User: What surface of the target does this minibinder cover? The target is a DUF3168 domain-containing protein from Paenibacillaceae.

Target sequence: MIDLIPEVVSALRGRPELIDLLGGDYIWRHFVPEDYAEQFPRITFFEMINNDNRYAEDAADSSEIHFQVDVWHKAATAALGTEVDIAMKASGFARYSGADLFEEDTKIYHKALRYRTVRRYEED

Starting binder: SEEEEEELQEALLSMKQYVARLVLEAAASNGDDDSASIEAAELLLDMLVRLAHRIWLRFVRRRRRQ

Advisor: The binder's two helices lie across a sheet and its neighbouring loops. The target offers aromatic and nonpolar side chains there, including Phe31, Phe46, Met48 and Trp72, among charged ones such as Arg42, Arg114 and Glu103. All structures and binding effects here are computed predictions, with no experimental measurements behind them.

User: The first variant swaps binder Ala27, which has no steady target contact, and His53, which hydrogen-bonds to target Arg42 and rests against Trp72. Should A27I with H53D be avoided?

Advisor: No, it boosts predicted binding, and this variant becomes the working design. Asp53 stays against Trp72 and forms a salt bridge with Arg42, while Ile27 makes no steady contact. Pairing a negative charge with the arginine is the likely gain, though neither swap is tried alone.

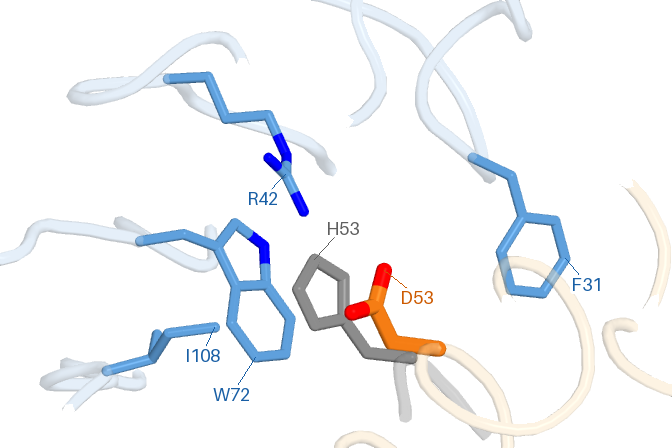
H53D beside target Phe31, Arg42, Trp72 and Ile108, with the old side chain gray, the new one orange and target residues blue. Throughout, dashed lines are the polar contacts of just the one model drawn; the discussion ignores those that don't recur across predictions.

User: Binder Leu12 lies against target Phe31, and Glu42 against Arg114. If I introduce L12F and E42V, what happens to binding?

Advisor: Predicted binding decreases. Phe12 still meets Phe31, but Val42 only grazes Arg114. Valine is short, uncharged and less suited to a helix, which may explain the drop, although the phenylalanine could contribute.

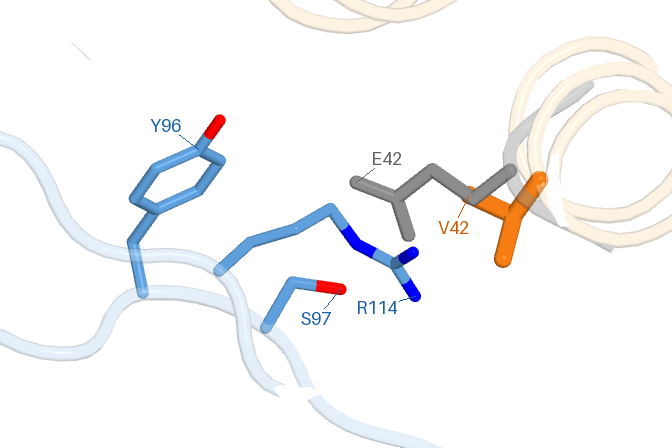
E42V near target Tyr96, Ser97 and Arg114.

User: Binder Lys16 leans on target Phe46, and Asp53 has its bridge to Arg42 and its contact with Trp72. Does K16D with D53N favour binding or disfavour it?

Advisor: It strongly disfavours it in the prediction. The binder has no reliable placement, so new contacts can't be read. Asparagine lacks the charge for the bridge, and aspartate lacks lysine's long carbon chain for covering an aromatic ring. Either loss could matter.

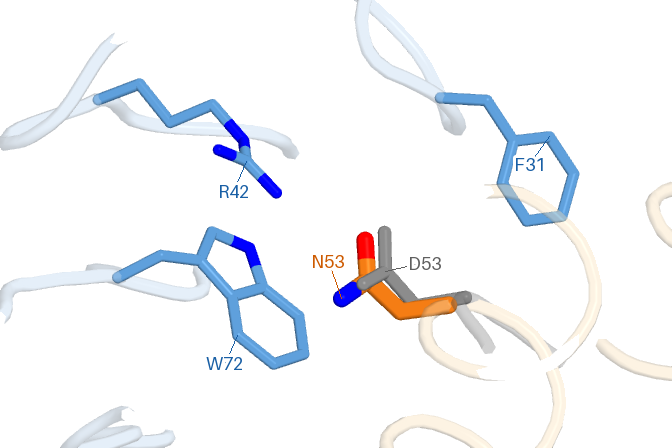
D53N with target Phe31, Arg42 and Trp72.

User: Binder Arg54 forms a salt bridge with target Asp105, and Arg63 with Glu34. Should R54L with R63L be avoided?

Advisor: Not necessarily; it's about neutral in the model, and the working design stays as it is. Neither leucine holds a target contact. These bridges to loop residues may be worth little because water competes for exposed charges.

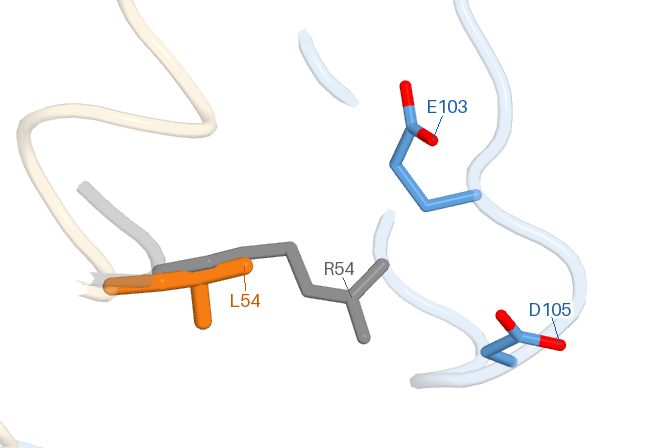
R54L near target Glu103 and Asp105.

User: Suppose I introduce E42P and R50M, where binder Glu42 rests on target Arg114 and Arg50 lies along Glu103 in a salt bridge. What happens to binding?

Advisor: Binding is predicted to fall. Pro42 only brushes Ser97 and Arg114, and Met50 touches Leu101 and Glu103 without the charge pairing. Binder Asp46 also loses its hydrogen bond to target Gln68. The missing bridge could be responsible, as could proline's constraint on the backbone.

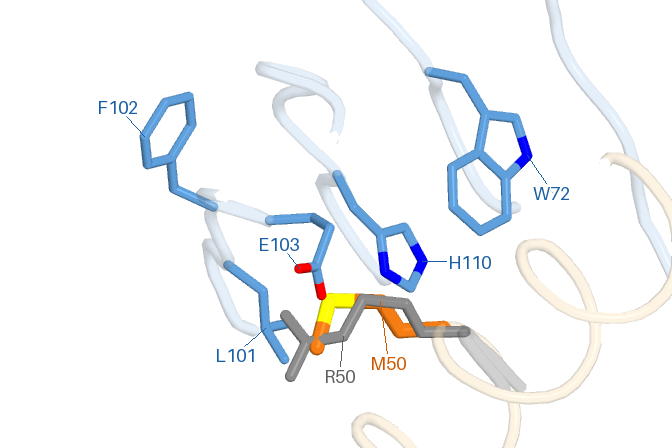
R50M among target Trp72, Leu101, Phe102, Glu103 and His110.

User: Binder Ala20 sits against target Met48, and Arg54 pairs with Asp105. Does A20W with R54E favour binding or disfavour it?

Advisor: The prediction disfavours it. Trp20 reaches Met48 and Ile49 and binder Arg50 gains His110, but binder Leu24 loses His66 and Tyr96, suggesting that the large ring displaces its neighbour. Glu54 has no steady contact. Since losing that bridge was tolerated with leucine, crowding at 20 or a new negative charge near the target's acids seems the likelier cause.

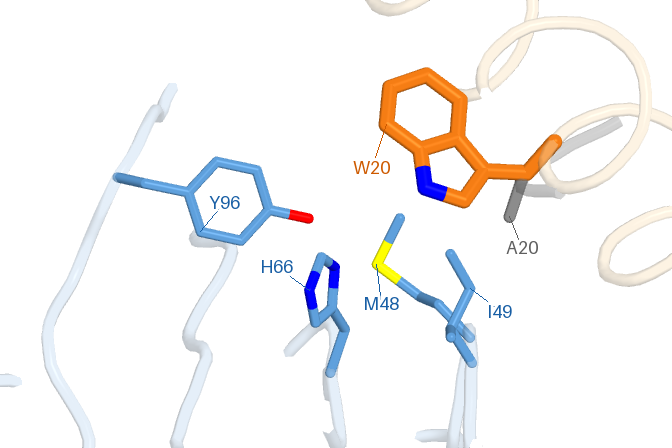
A20W beside target Met48, Ile49, His66 and Tyr96.

User: Binder Leu45 lightly touches target Met48, Gln68 and Arg114, while Arg50 bridges to Glu103. Should L45A with R50H be avoided?

Advisor: Yes, predicted binding drops, and the model can't place the binder with confidence. Histidine is shorter than arginine and mostly neutral, and alanine removes bulk that might support the helices. Without dependable contacts, both explanations remain guesses.

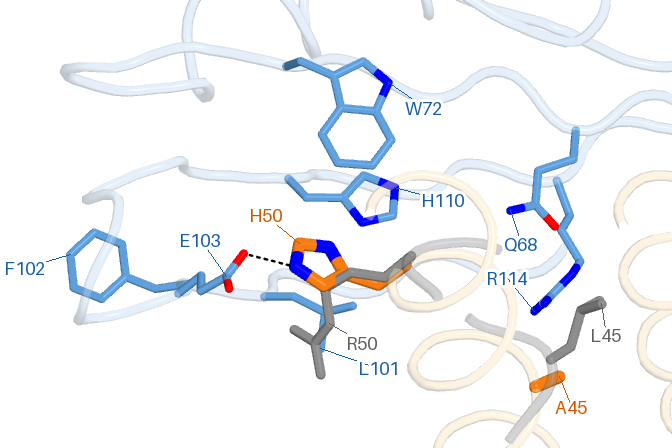
R50H and L45A with target residues including Gln68, Trp72, Glu103 and Arg114.

User: What happens to binding if I introduce R50F and A52G? Binder Arg50 pairs with target Glu103, and Ala52 touches Phe31.

Advisor: Computed binding decreases. Phe50 lies against Trp72, Glu103 and His110 but cannot form the bridge, and Gly52 lets go of Phe31. Binder Gln17 loses its hydrogen bond to the Glu47 backbone, and Leu24 loses Tyr96. Glycine tends to loosen helices, so it may share the cost with the lost charge.

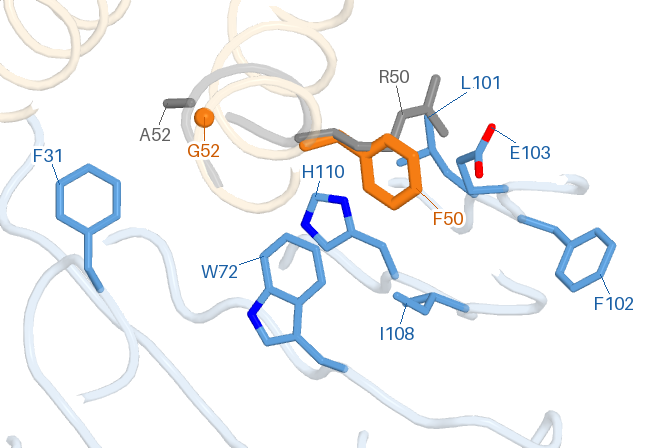
R50F and A52G with target residues including Phe31, Trp72, Glu103 and His110.

User: Take Q17N with R50I, replacing the binder glutamine that hydrogen-bonds to the target's Glu47 backbone and the arginine paired with Glu103. Does that favour binding or disfavour it?

Advisor: It disfavours it, according to the model. The shorter Asn17 only skims Glu47, while Ile50 contacts Trp72, Leu101, Glu103 and His110. In the binder's first helix, Leu13 gains Phe31 and Lys16 hydrogen-bonds to His30, but Leu24 loses Tyr96. Extra nonpolar contact at 50 apparently doesn't make up for the polar links lost. Every replacement of Arg50 so far has a partner swap, however, so its importance is an inference.

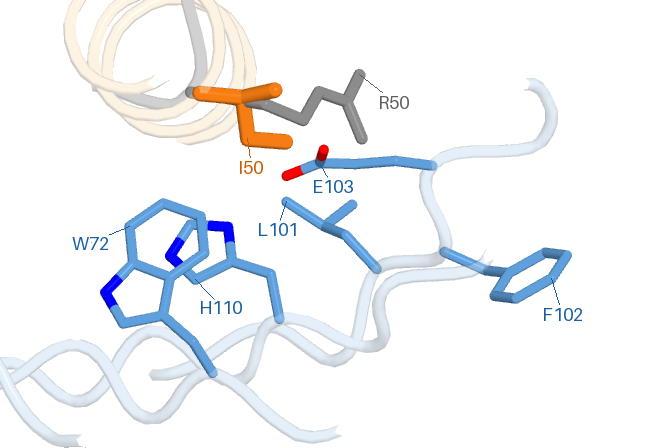
R50I among target Trp72, Leu101, Phe102, Glu103 and His110.

User: Binder Val60 rests against target Glu34. Should V60L be avoided?

Advisor: Not necessarily; predicted binding is about the same, and the swap isn't carried forward here. Leu60 touches the same glutamate, so the larger side chain finds no new partner. The hydrogen bond from binder Asp46 to Gln68 disappears without evident cost.

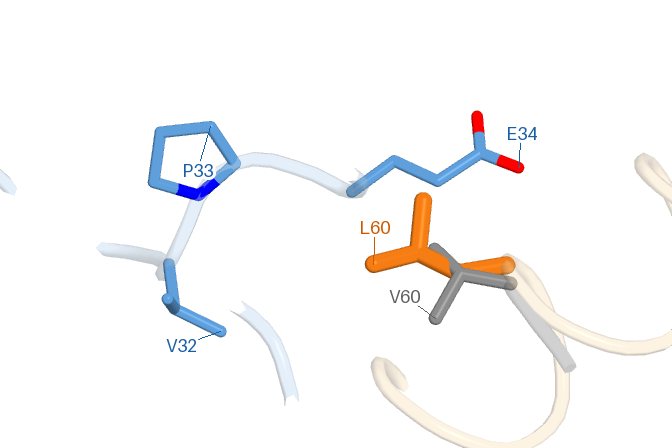
V60L beside target Val32, Pro33 and Glu34.

User: Binder Leu13 lies against target His30 and Phe46. If I introduce L13R, what happens to binding?

Advisor: Predicted binding increases, and Arg13 joins the working design. It lies along His30 and Phe31, and binder Lys16 gains a hydrogen bond to His30. Arginine's long chain and flat end suit ring surfaces, which may outweigh both the lost Phe46 contact and the like charge of nearby target Arg29.

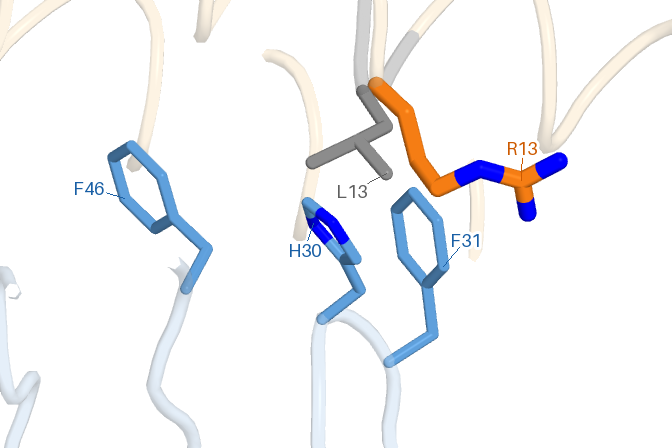
L13R with target His30, Phe31 and Phe46.

User: Binder Leu45 grazes target Phe46, Met48, Gln68 and Arg114, and Leu57 sits on Ala37. Does L45Y with L57Q favour binding or disfavour it?

Advisor: It heavily disfavours predicted binding, and no trustworthy arrangement of the complex emerges. Tyrosine may be too bulky for the space at 45, and glutamine puts a polar group beside a nonpolar alanine. Their effects can't be separated.

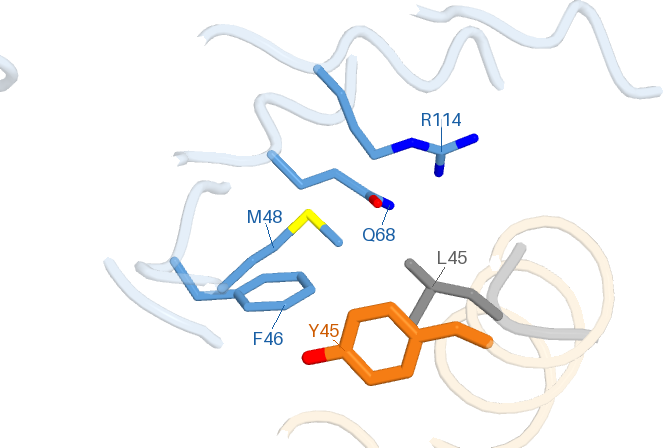
L45Y near target Phe46, Met48, Gln68 and Arg114.

User: In the working design, binder Glu42 hydrogen-bonds to target Ser97 and lies against Arg114. Should E42S be avoided?

Advisor: Yes, binding drops in the prediction. Ser42 hydrogen-bonds to Arg114 through both side chain and backbone. Binder Leu45 gains Arg114, Asp46 gains Ala112, and Arg64 bridges to Asp35. Yet the bond to Ser97 goes, as does the one from Asp46 to Gln68. Glutamate's reach and its negative charge near Arg114 seem worth more than the added contacts.

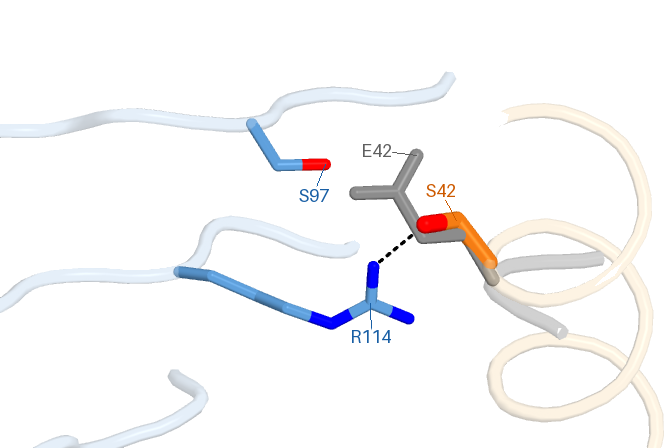
E42S beside target Ser97 and Arg114.

User: Suppose I introduce L57V and V60L together, where binder Leu57 touches target Ala37 and Val60 touches Glu34. What happens to binding?

Advisor: Modelled binding increases, and both swaps enter the working design. Val57 lightly touches Val32, Ala37 and Arg42, while Leu60 stays on Glu34. V60L alone was neutral in an earlier design, which points to Val57 or the combination. A smaller side chain might let the helix settle against the loop, but the contacts don't clearly explain the gain.

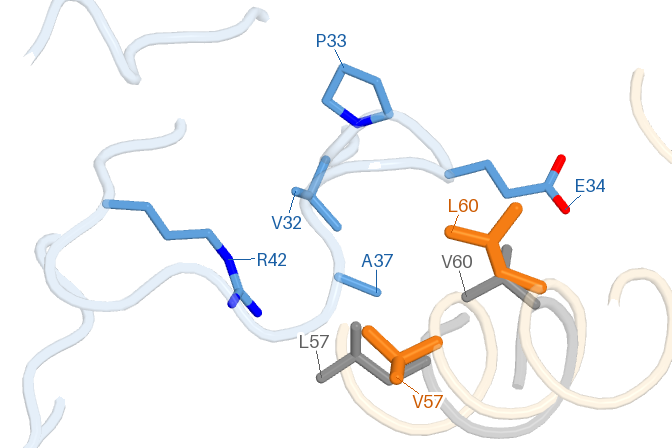
V60L and L57V with target Val32, Pro33, Glu34, Ala37 and Arg42.

User: Does E42M favour binding or disfavour it? It replaces the binder glutamate that meets target Ser97 and Arg114.

Advisor: It disfavours it in the model. Met42 lies against Tyr96 and Arg114, with a backbone hydrogen bond to the arginine, and binder Gln17 gains His30. The bonds to Ser97 and from Asp46 to Gln68 are again missing. Methionine has the length that serine lacks, so glutamate's carboxylate is probably what matters.

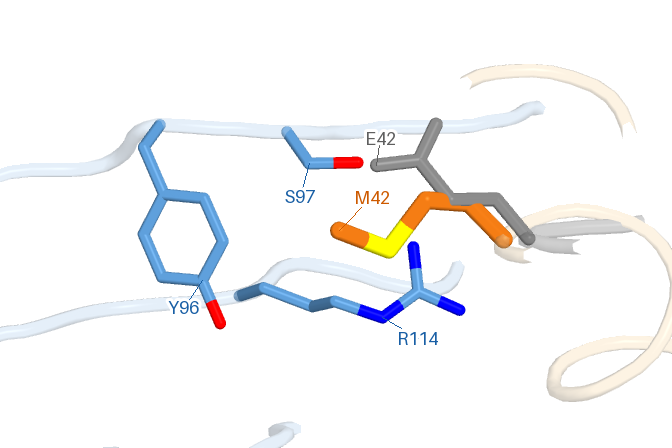
E42M near target Tyr96, Ser97 and Arg114.

User: Now combine that swap of Glu42 with one at binder Trp56, which rests on target Phe31 and hydrogen-bonds to the Val32 backbone. Should E42M with W56H be avoided?

Advisor: Yes, predicted binding falls. Met42 touches Tyr96, Ser97 and Arg114 and makes its backbone bond, while Asp46 again loses Gln68. His56 keeps Phe31 but not the bond to Val32, perhaps because its ring is smaller. E42M is already unfavourable alone in the model, so histidine's share is uncertain.

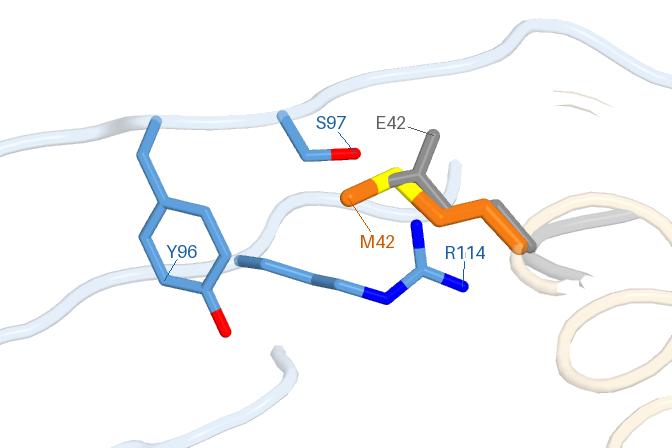
E42M with target Tyr96, Ser97 and Arg114.

User: Binder Arg21 just brushes target Ile49 and Asn51. If I introduce R21E, what happens to binding?

Advisor: Predicted binding stays about level, so Arg21 remains. Glu21 makes no steady contact. The position probably lies at the rim, where even a reversed charge matters little.

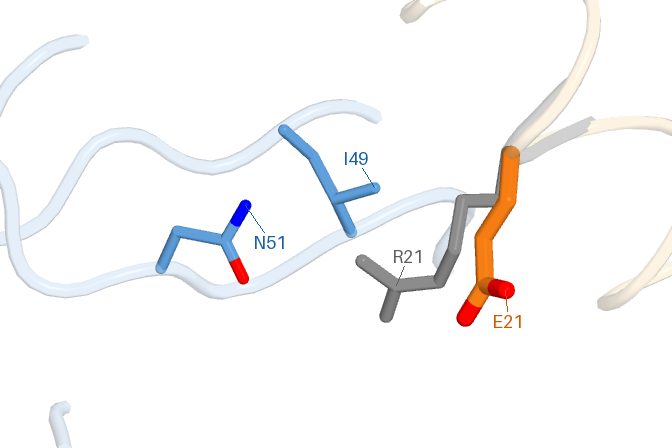
R21E near target Ile49 and Asn51.

User: Binder Ala11 has no steady contact with the target. Does A11S favour binding or disfavour it?

Advisor: Neither, it seems from the prediction, and the working design is unchanged. Ser11 also stays clear of the target, so its hydroxyl has no partner there.

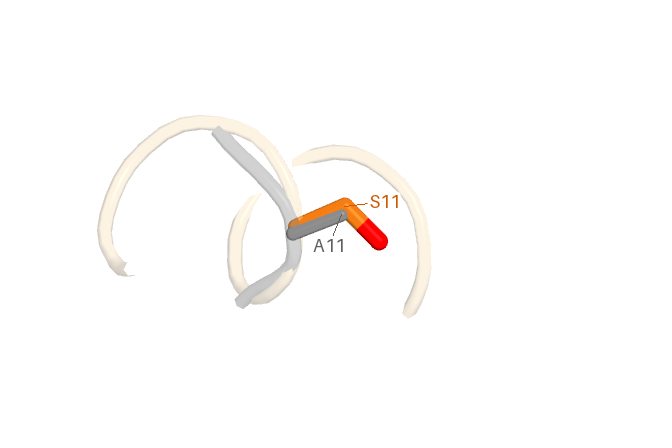
A11S, with no target residue close enough to be drawn.

User: Which design comes out best overall, and what does this target want from a binder?

Advisor: The best carries L13R, A27I, H53D, L57V and V60L. Its predicted binding is far better than the start's, and its interface is modelled with confidence.

Final binder: SEEEEEELQEALRSMKQYVARLVLEAIASNGDDDSASIEAAELLLDMLVRLADRIWVRFLRRRRRQ

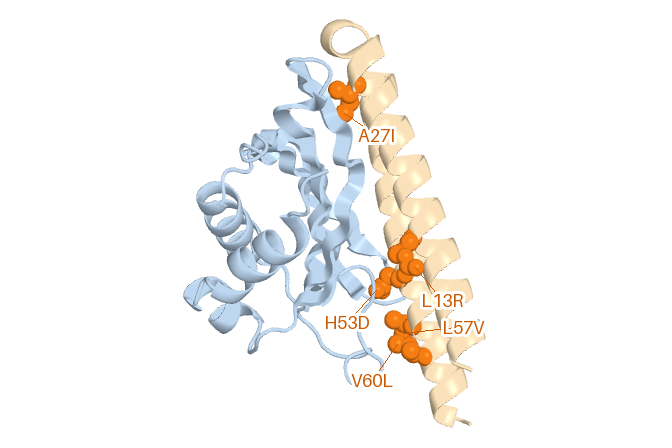
The whole final complex, with the target pale blue, the binder pale orange and side chains that differ from the start as orange spheres.

The predictions favour acidic side chains facing the target's arginines: binder Asp53 at Arg42, and Glu42 and Asp46 at Arg114. They also favour Arg13 along target His30 and Phe31 and, less directly, Arg50 beside Glu103.

The nonpolar part of the modelled interface rests on binder Leu12 and Trp56 against Phe31, Lys16's chain against Phe46, Val49 against Phe46 and Trp72, and a small Ala20 with Leu24 against Met48. Gln17 reaches the Glu47 backbone, and Val57 with Leu60 suits the target's loop. Binder positions 11 and 21 appear tolerant, as do 54 and 63 when given leucine.

The clearest thing to avoid, on these predictions, is giving up the glutamate at 42, even for extra contacts. Paired swaps also argue, less firmly, against removing the charges at 50 and 53, putting aspartate at 16, adding bulk at 20, resizing Leu45 or placing glycine at 52.